Nanobody design against a Brachyspira PepSY-like protein

The nanobody covered a surface of beta strands and adjoining loops on the putative beta-lactamase-inhibitor-like PepSY-like domain-containing protein from Brachyspira, where hydrophobic side chains lay among acidic and basic ones. All structures and effects on binding described here were computed with a model, and none was measured.

Target sequence: MTNSLNLFIKITPSQLPENIRRFIASNYSKAKIVYIDKVKDQYEIKLSNGTYINFDKNGAWNYISSDDKLSENILPKTIASKIKNIMKKYNNAYVFEISKRIEFYRIRLTNSLEICIKNNGQLIIA

Starting nanobody: DVQLVESGGGLVQPGGSLRLSCVASGFTFSTADMGWVRQAPGKGLEWVSYILSSGATIYADSVEGRFAISRDNAKNTLYLQMNRLKPEDTAVYYCAKEYPLFRGRGSGYEFIAGQGTQVTVSS

This is the structural model for those sequences.
Amino acid sequence: MTNSLNLFIKITPSQLPENIRRFIASNYSKAKIVYIDKVKDQYEIKLSNGTYINFDKNGAWNYISSDDKLSENILPKTIASKIKNIMKKYNNAYVFEISKRIEFYRIRLTNSLEICIKNNGQLIIA
Amino acid sequence: DVQLVESGGGLVQPGGSLRLSCVASGFTFSTADMGWVRQAPGKGLEWVSYILSSGATIYADSVEGRFAISRDNAKNTLYLQMNRLKPEDTAVYYCAKEYPLFRGRGSGYEFIAGQGTQVTVSS
Repeated sequence: MTNSLNLFIKITPSQLPENIRRFIASNYSKAKIVYIDKVKDQYEIKLSNGTYINFDKNGAWNYISSDDKLSENILPKTIASKIKNIMKKYNNAYVFEISKRIEFYRIRLTNSLEICIKNNGQLIIA
Repeated sequence: DVQLVESGGGLVQPGGSLRLSCVASGFTFSTADMGWVRQAPGKGLEWVSYILSSGATIYADSVEGRFAISRDNAKNTLYLQMNRLKPEDTAVYYCAKEYPLFRGRGSGYEFIAGQGTQVTVSS
């Protein structure tokens, strides 16, 4: 039986694990936290700049989306570099969503393209 | 209720092949991203392969070139063709569906898996 309810608990910023608080302060210092939802030791944080960030139970992010252009500063440099090179072809599109899976990143563009990049940098296009 | 039923495991000699199947119900299969994970004796779960609803396939380095994931949306069935099997491939294989914990695709995940099917590669 896999039928379970996802019970969201609203928490305050002081209730976040310290490593998540430091991540937000370091990478989003000009944004304010709008809300935090917690489920099963995982967190979703909405920021005032329209960004959503999800963290796993260890405090590592695994999902980021934005209403506007998404900063790649949080990605490993080789992954960010490959995205930058791919985006040179698409001057009217930008990255709005990044998911970190176990072995790859799934990157979605505003023009409906989806790019998958393995952790070793290998590009897989859907 | 989401249900995933794996089959096709068995005992096979090194170098042999097996084809695993997973029949799914309780959700819209054609829009789901699906995968295979495995657990060797005394070890944790290891991701094997992933297939997106778009049809794109992704493999762990240890199986790339030997395993092929596929799906048949008309039959709600996920497949894993395993070729050139090695003793290191011995594990219980689970069909897995991502279950998002938060709103929107790509947010935090919990995997839903079936009972598993045993694959044993031994001479």

Residues are numbered sequentially along each chain, not by an antibody scheme. In the starting design, the binder's CDR2 lay against target F104, I124 and A126, while its CDR3 reached target F8, V39 and Q42. Acidic binder residues paired with target K40, R101, R106 and K118. Each variant was made from, and compared with, the best design so far, called the reference.

According to the prediction, L101I in CDR3 made the binder no better or worse at holding the target. Leucine had rested on target V39 and Q42, whereas isoleucine reached only V39. The Q42 contact apparently counted for little, and leucine stayed.

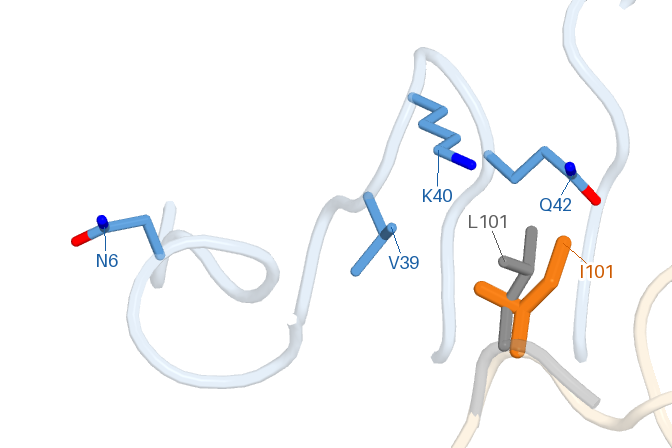
L101I beside target V39 and Q42, with the old side chain gray, the new one orange and target residues blue. These views use one predicted model apiece and draw its polar contacts as dashes; only those that persist from model to model count as bonds in the text.

Relative to the reference, R103Y left the predicted association about the same. Arginine's salt bridge with target E44 gave way to tyrosine packing against target F8 and hydrogen bonding to D37. The exchange seemed an even one, and it was not adopted.

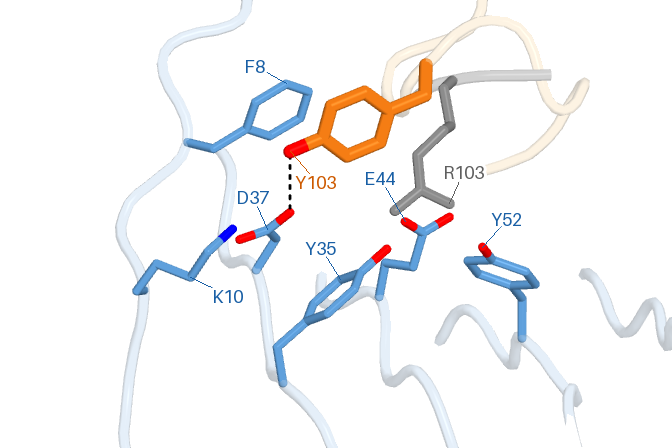
R103Y with target F8, D37 and E44.

The binder bearing A56I/I58V/G108P was predicted to stick to the target better than the reference. In CDR2, alanine 56 had touched only target A126, while isoleucine also spread over E114, C116 and I124. Valine 58 retained target F104 and I124 and added K118. Proline 108 settled against target Q42 and N62, which glycine had only grazed. Binder S54, D61 and S107 also gained hydrogen bonds to target E114, N120 and N54, respectively. Fuller hydrophobic packing and a stiffer loop may both have helped, but no mutation could be credited alone. All three were carried forward.

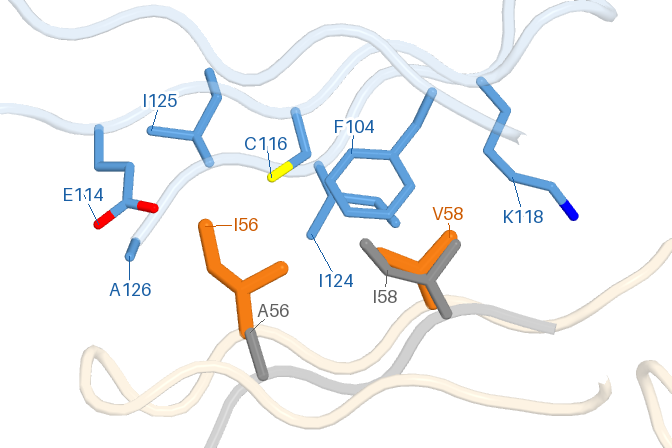
A56I and I58V among target F104, E114, C116, K118, I124 and A126.

In terms of predicted binding, L52D in CDR2 made the binder far inferior to the reference. Leucine had made only glancing contact with target R101, R106, E114 and C116, yet the aspartate variant could not be placed reliably on the target. A partly buried negative charge near E114 may have cost more than the nearby arginines could repay. Leucine was kept.

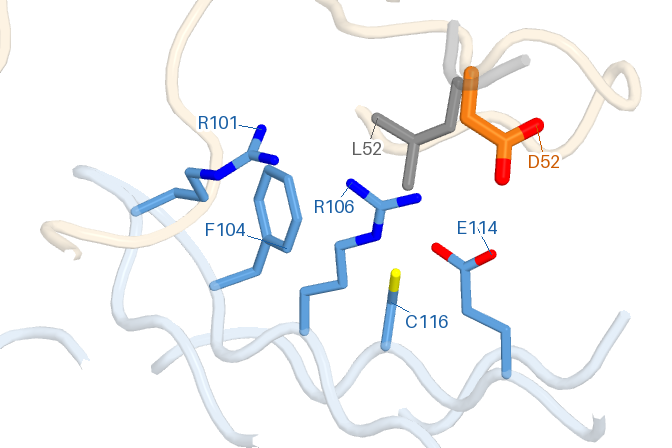
L52D laid onto the earlier design's pose, near target R101, R106, E114 and C116.

The computed outcome for D33I/I56R/R105W against the reference was strongly negative for binding. No dependable bound arrangement emerged. In the reference, D33 in CDR1 had formed salt bridges with target R101 and R106, and binder I56 had covered the patch around target C116. Binder R105 had paired with target E44 while leaning on Y52 and Y63. Removing salt bridges and putting a charge on a largely nonpolar patch were both plausible causes, and the set was discarded.

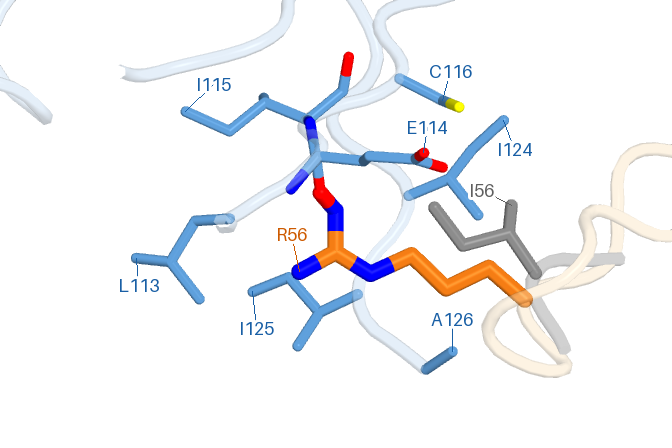
I56R beside target E114, C116, I124 and A126.

Predicted binding strength for the S107G variant was higher than for the reference. Glycine preserved the backbone hydrogen bond to target N54 but gave up serine's packing against target N62, and binder R103 eased away from target F8. These contacts did not explain the gain, though glycine may have let the loop turn with less strain. The variant became the reference.

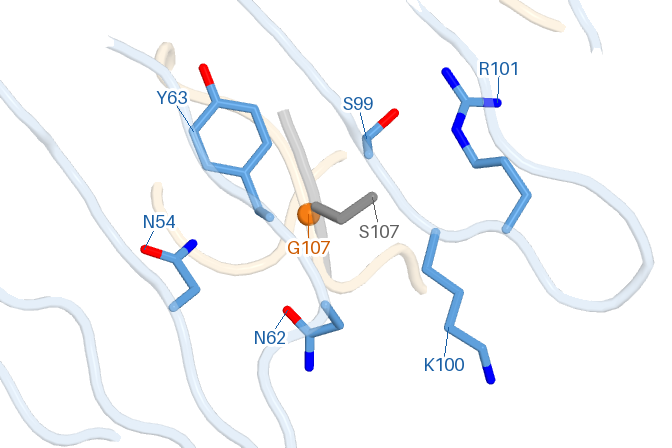
S107G with target N54, N62 and Y63.

According to the prediction, Y50I/L101V made the binder better at holding the target. Isoleucine 50 in CDR2 lay against target F104, as tyrosine had. Valine 101 only brushed target N6, F8 and V39, where leucine had packed against V39 and Q42. The binder's framework W47 gained contact with target E103 and F104, while hydrogen bonds from binder E64 to target Q122 and from binder Y109 to target R101 disappeared. A smaller residue at 50 may have let W47 settle closer. Both mutations were carried forward.

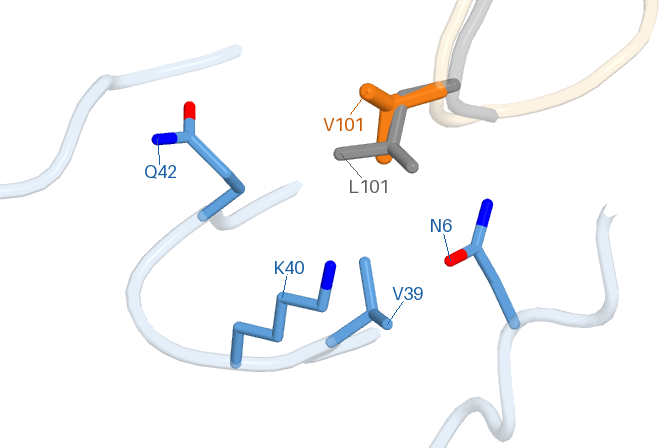
L101V near target N6, V39 and Q42.

Relative to the reference, G107L/F111W weakened the modelled association. Leucine 107 kept the backbone hydrogen bond to target N54 and added packing against Y63 and S99, but tryptophan 111 lost phenylalanine's hold on target I102. Elsewhere, binder D33 and R103 gained salt bridges, while binder R105 stopped packing against target E44. New contacts evidently did not ensure a better design. Either mutation could have been responsible, and neither was kept.

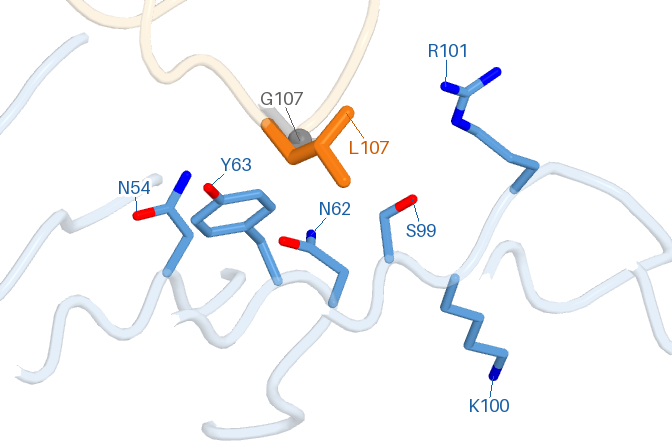
G107L with target N54, Y63 and S99.

The binder bearing Y99L/G106S/F111Y was predicted to stick less well than the reference. Position 99 in CDR3 remained at the fringe, near target S4. Serine 106 pressed against target Y63, which glycine had only skimmed, and tyrosine 111 preserved the contact with target I102. Binder R105 again lost its packing against target E44, a possible cause, since the mutated residues' own contacts explained little. The reference stood.

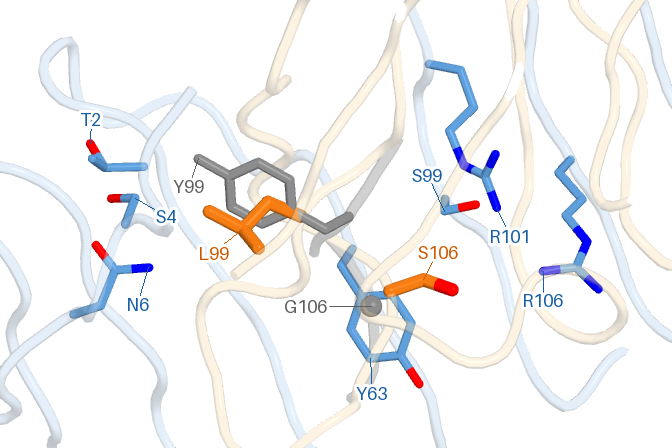
G106S and Y99L with target S4, N6 and Y63.

In terms of modelled binding, E98D in CDR3 left the binder far inferior to the reference. Glutamate had formed a salt bridge with target R101, and with aspartate the complex had no trustworthy geometry. Aspartate carries the same charge on a side chain one carbon shorter, so reach probably mattered here. Glutamate was retained.

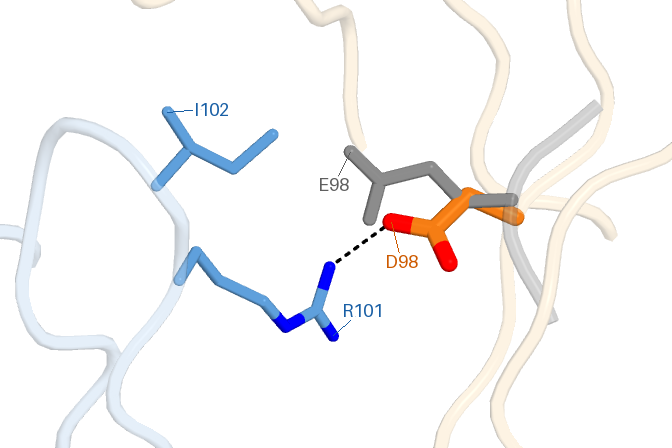
E98D beside target R101 and I102.

The computed outcome for V101L against the reference was essentially flat for binding. Restoring leucine replaced valine's faint contacts with packing against target V39 and Q42, to no evident benefit, so valine stayed. This indifference suggested that Y50I had supplied the gain in Y50I/L101V.

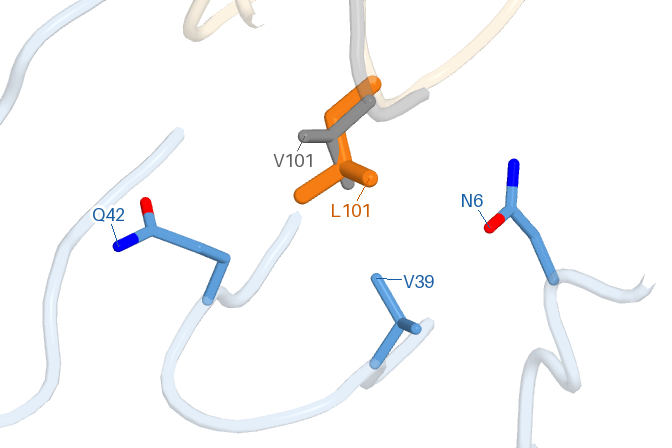
V101L with target N6, V39 and Q42.

Predicted binding strength for F102R/G106I/I112H was far lower than for the reference. Phenylalanine 102 in CDR3 had nestled among target F8, D37, V39, Q42, Y43 and E44. The binder now shifted, leaving arginine merely grazing target Y63. Isoleucine 106 made only slight contact, as glycine had, and histidine 112 lost isoleucine's faint touch on target N3. Binder R105 stopped packing against target E44 and Y52 as binder R103 moved onto the latter. Loss of the aromatic ring was a likely contributor, though this variant did not isolate it. The set was dropped.

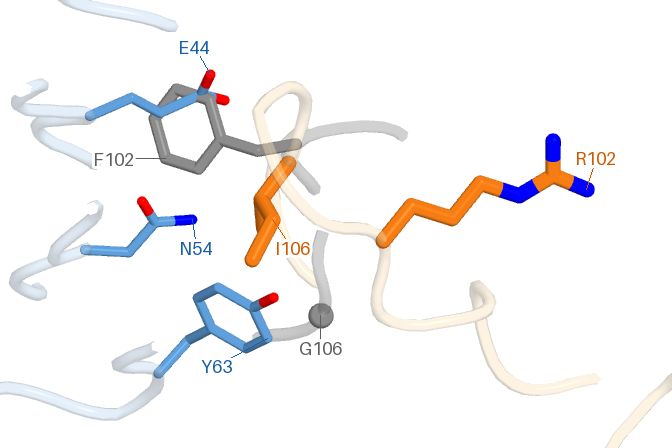
F102R and G106I near target E44, N54 and Y63, with the old binder laid onto the new pose.

According to the prediction, F102V made the binder worse at holding the target. Of the broad patch that phenylalanine had covered, valine reached only target Q42, and new packing of binder R103 against target F8 did not make up for it. The site appeared to need the size of the ring as well as its hydrophobicity. Phenylalanine stayed.

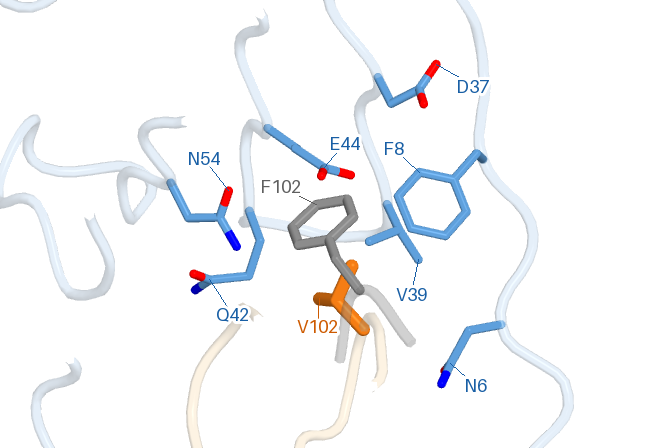
F102V among target F8, D37, V39, Q42 and E44.

Relative to the reference, Y99W/V101W/F102R greatly weakened the predicted association. Tryptophan 99 lost tyrosine's marginal contacts, while tryptophan 101 lay across target V39, Q42 and E44. Arginine 102 traded the ring's packing for salt bridges with target D37 and E44, but came close to the like charge of target K10. The binder shifted, and its R105 and P108 lost packing. Charge pairing seemed a poor substitute for the ring, although the bulky tryptophans may have shared the blame. None of these mutations was kept.

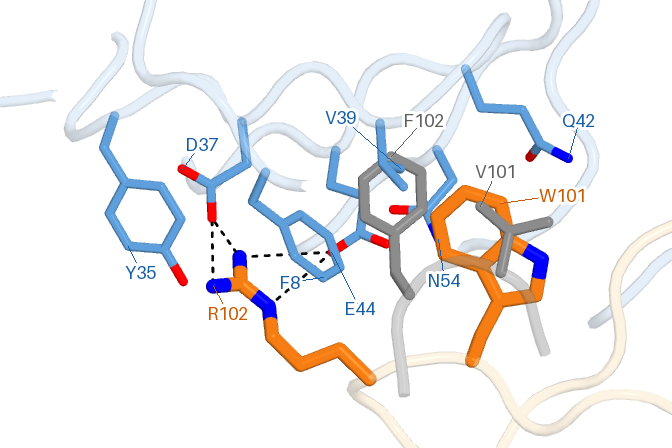
F102R and V101W with target D37, V39, Q42 and E44.

The binder bearing S54D in CDR2 was predicted to stick far worse than the reference. Serine had hydrogen bonded to target E114. Aspartate gained a salt bridge with target R106 but set its negative charge beside E114. Nearby, binder W47, I56 and V58 lost packing against target F104, E114 and C116, respectively, and contacts gained farther away did not compensate. Repulsion probably unsettled this whole patch. Serine was retained.

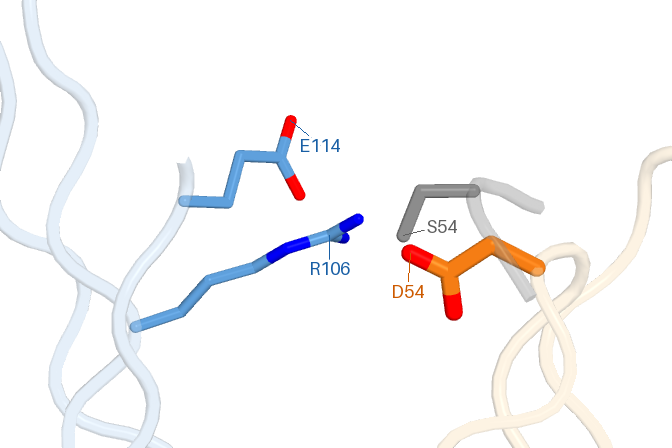
S54D with target R106 and E114.

In terms of predicted binding, R103K/Y109A made the binder inferior to the reference. Lysine 103 remained only loosely in touch with target F8, much like arginine, whereas alanine 109 lost tyrosine's packing against target R101. Binder P108 also left target Q42, though binder V101 gained a backbone hydrogen bond to target N6. Because position 103 had earlier tolerated tyrosine, Y109A was the likelier cause, but it was not tested alone. The reference was unchanged.

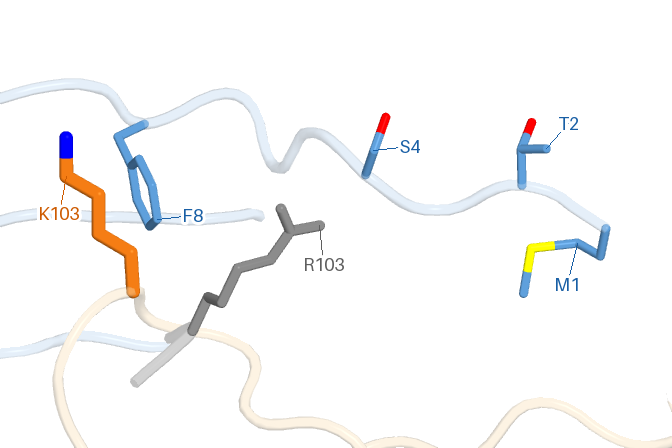
R103K near target S4 and F8.

The best design overall carried Y50I/A56I/I58V/L101V/S107G/G108P. It was predicted to bind far better than the starting nanobody, with moderate confidence in its modelled interface.

Final nanobody: DVQLVESGGGLVQPGGSLRLSCVASGFTFSTADMGWVRQAPGKGLEWVSIILSSGITVYADSVEGRFAISRDNAKNTLYLQMNRLKPEDTAVYYCAKEYPVFRGRGGPYEFIAGQGTQVTVSS

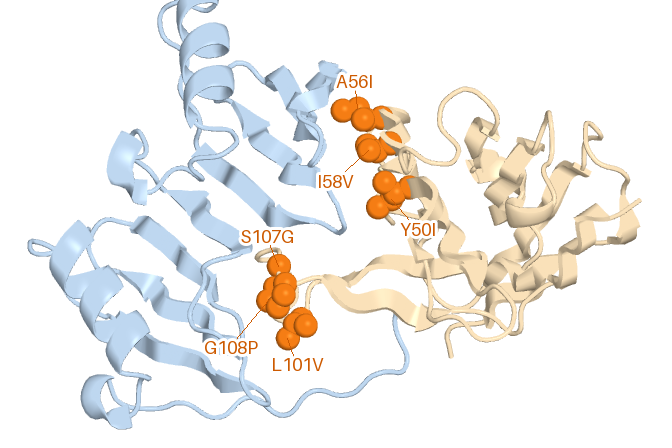
The whole final complex, with the target pale blue, the binder pale orange and side chains that differ from the start as orange spheres.

The predictions favored a binder that covered two patches on this target. One, around target F8, V39 and Y43, called for the aromatic ring of binder F102. The other, around target F104, C116 and I124, suited binder W47 together with branched aliphatic residues at 50, 56 and 58. Target R101 was best met by a full-length glutamate at binder 98, probably supported by binder D33 and Y109. On the binder, the favored design also had an uncharged hydrogen bond donor at 54, leucine at 52, arginine at 105 facing target E44, and glycine followed by proline at 107 and 108. Binder positions 101 and 103 were more forgiving. The predictions argued against aspartate at binder 52 or 54, close to target E114, against shortening the acid at 98, and against small or charged replacements at 102, even where a new salt bridge was on offer.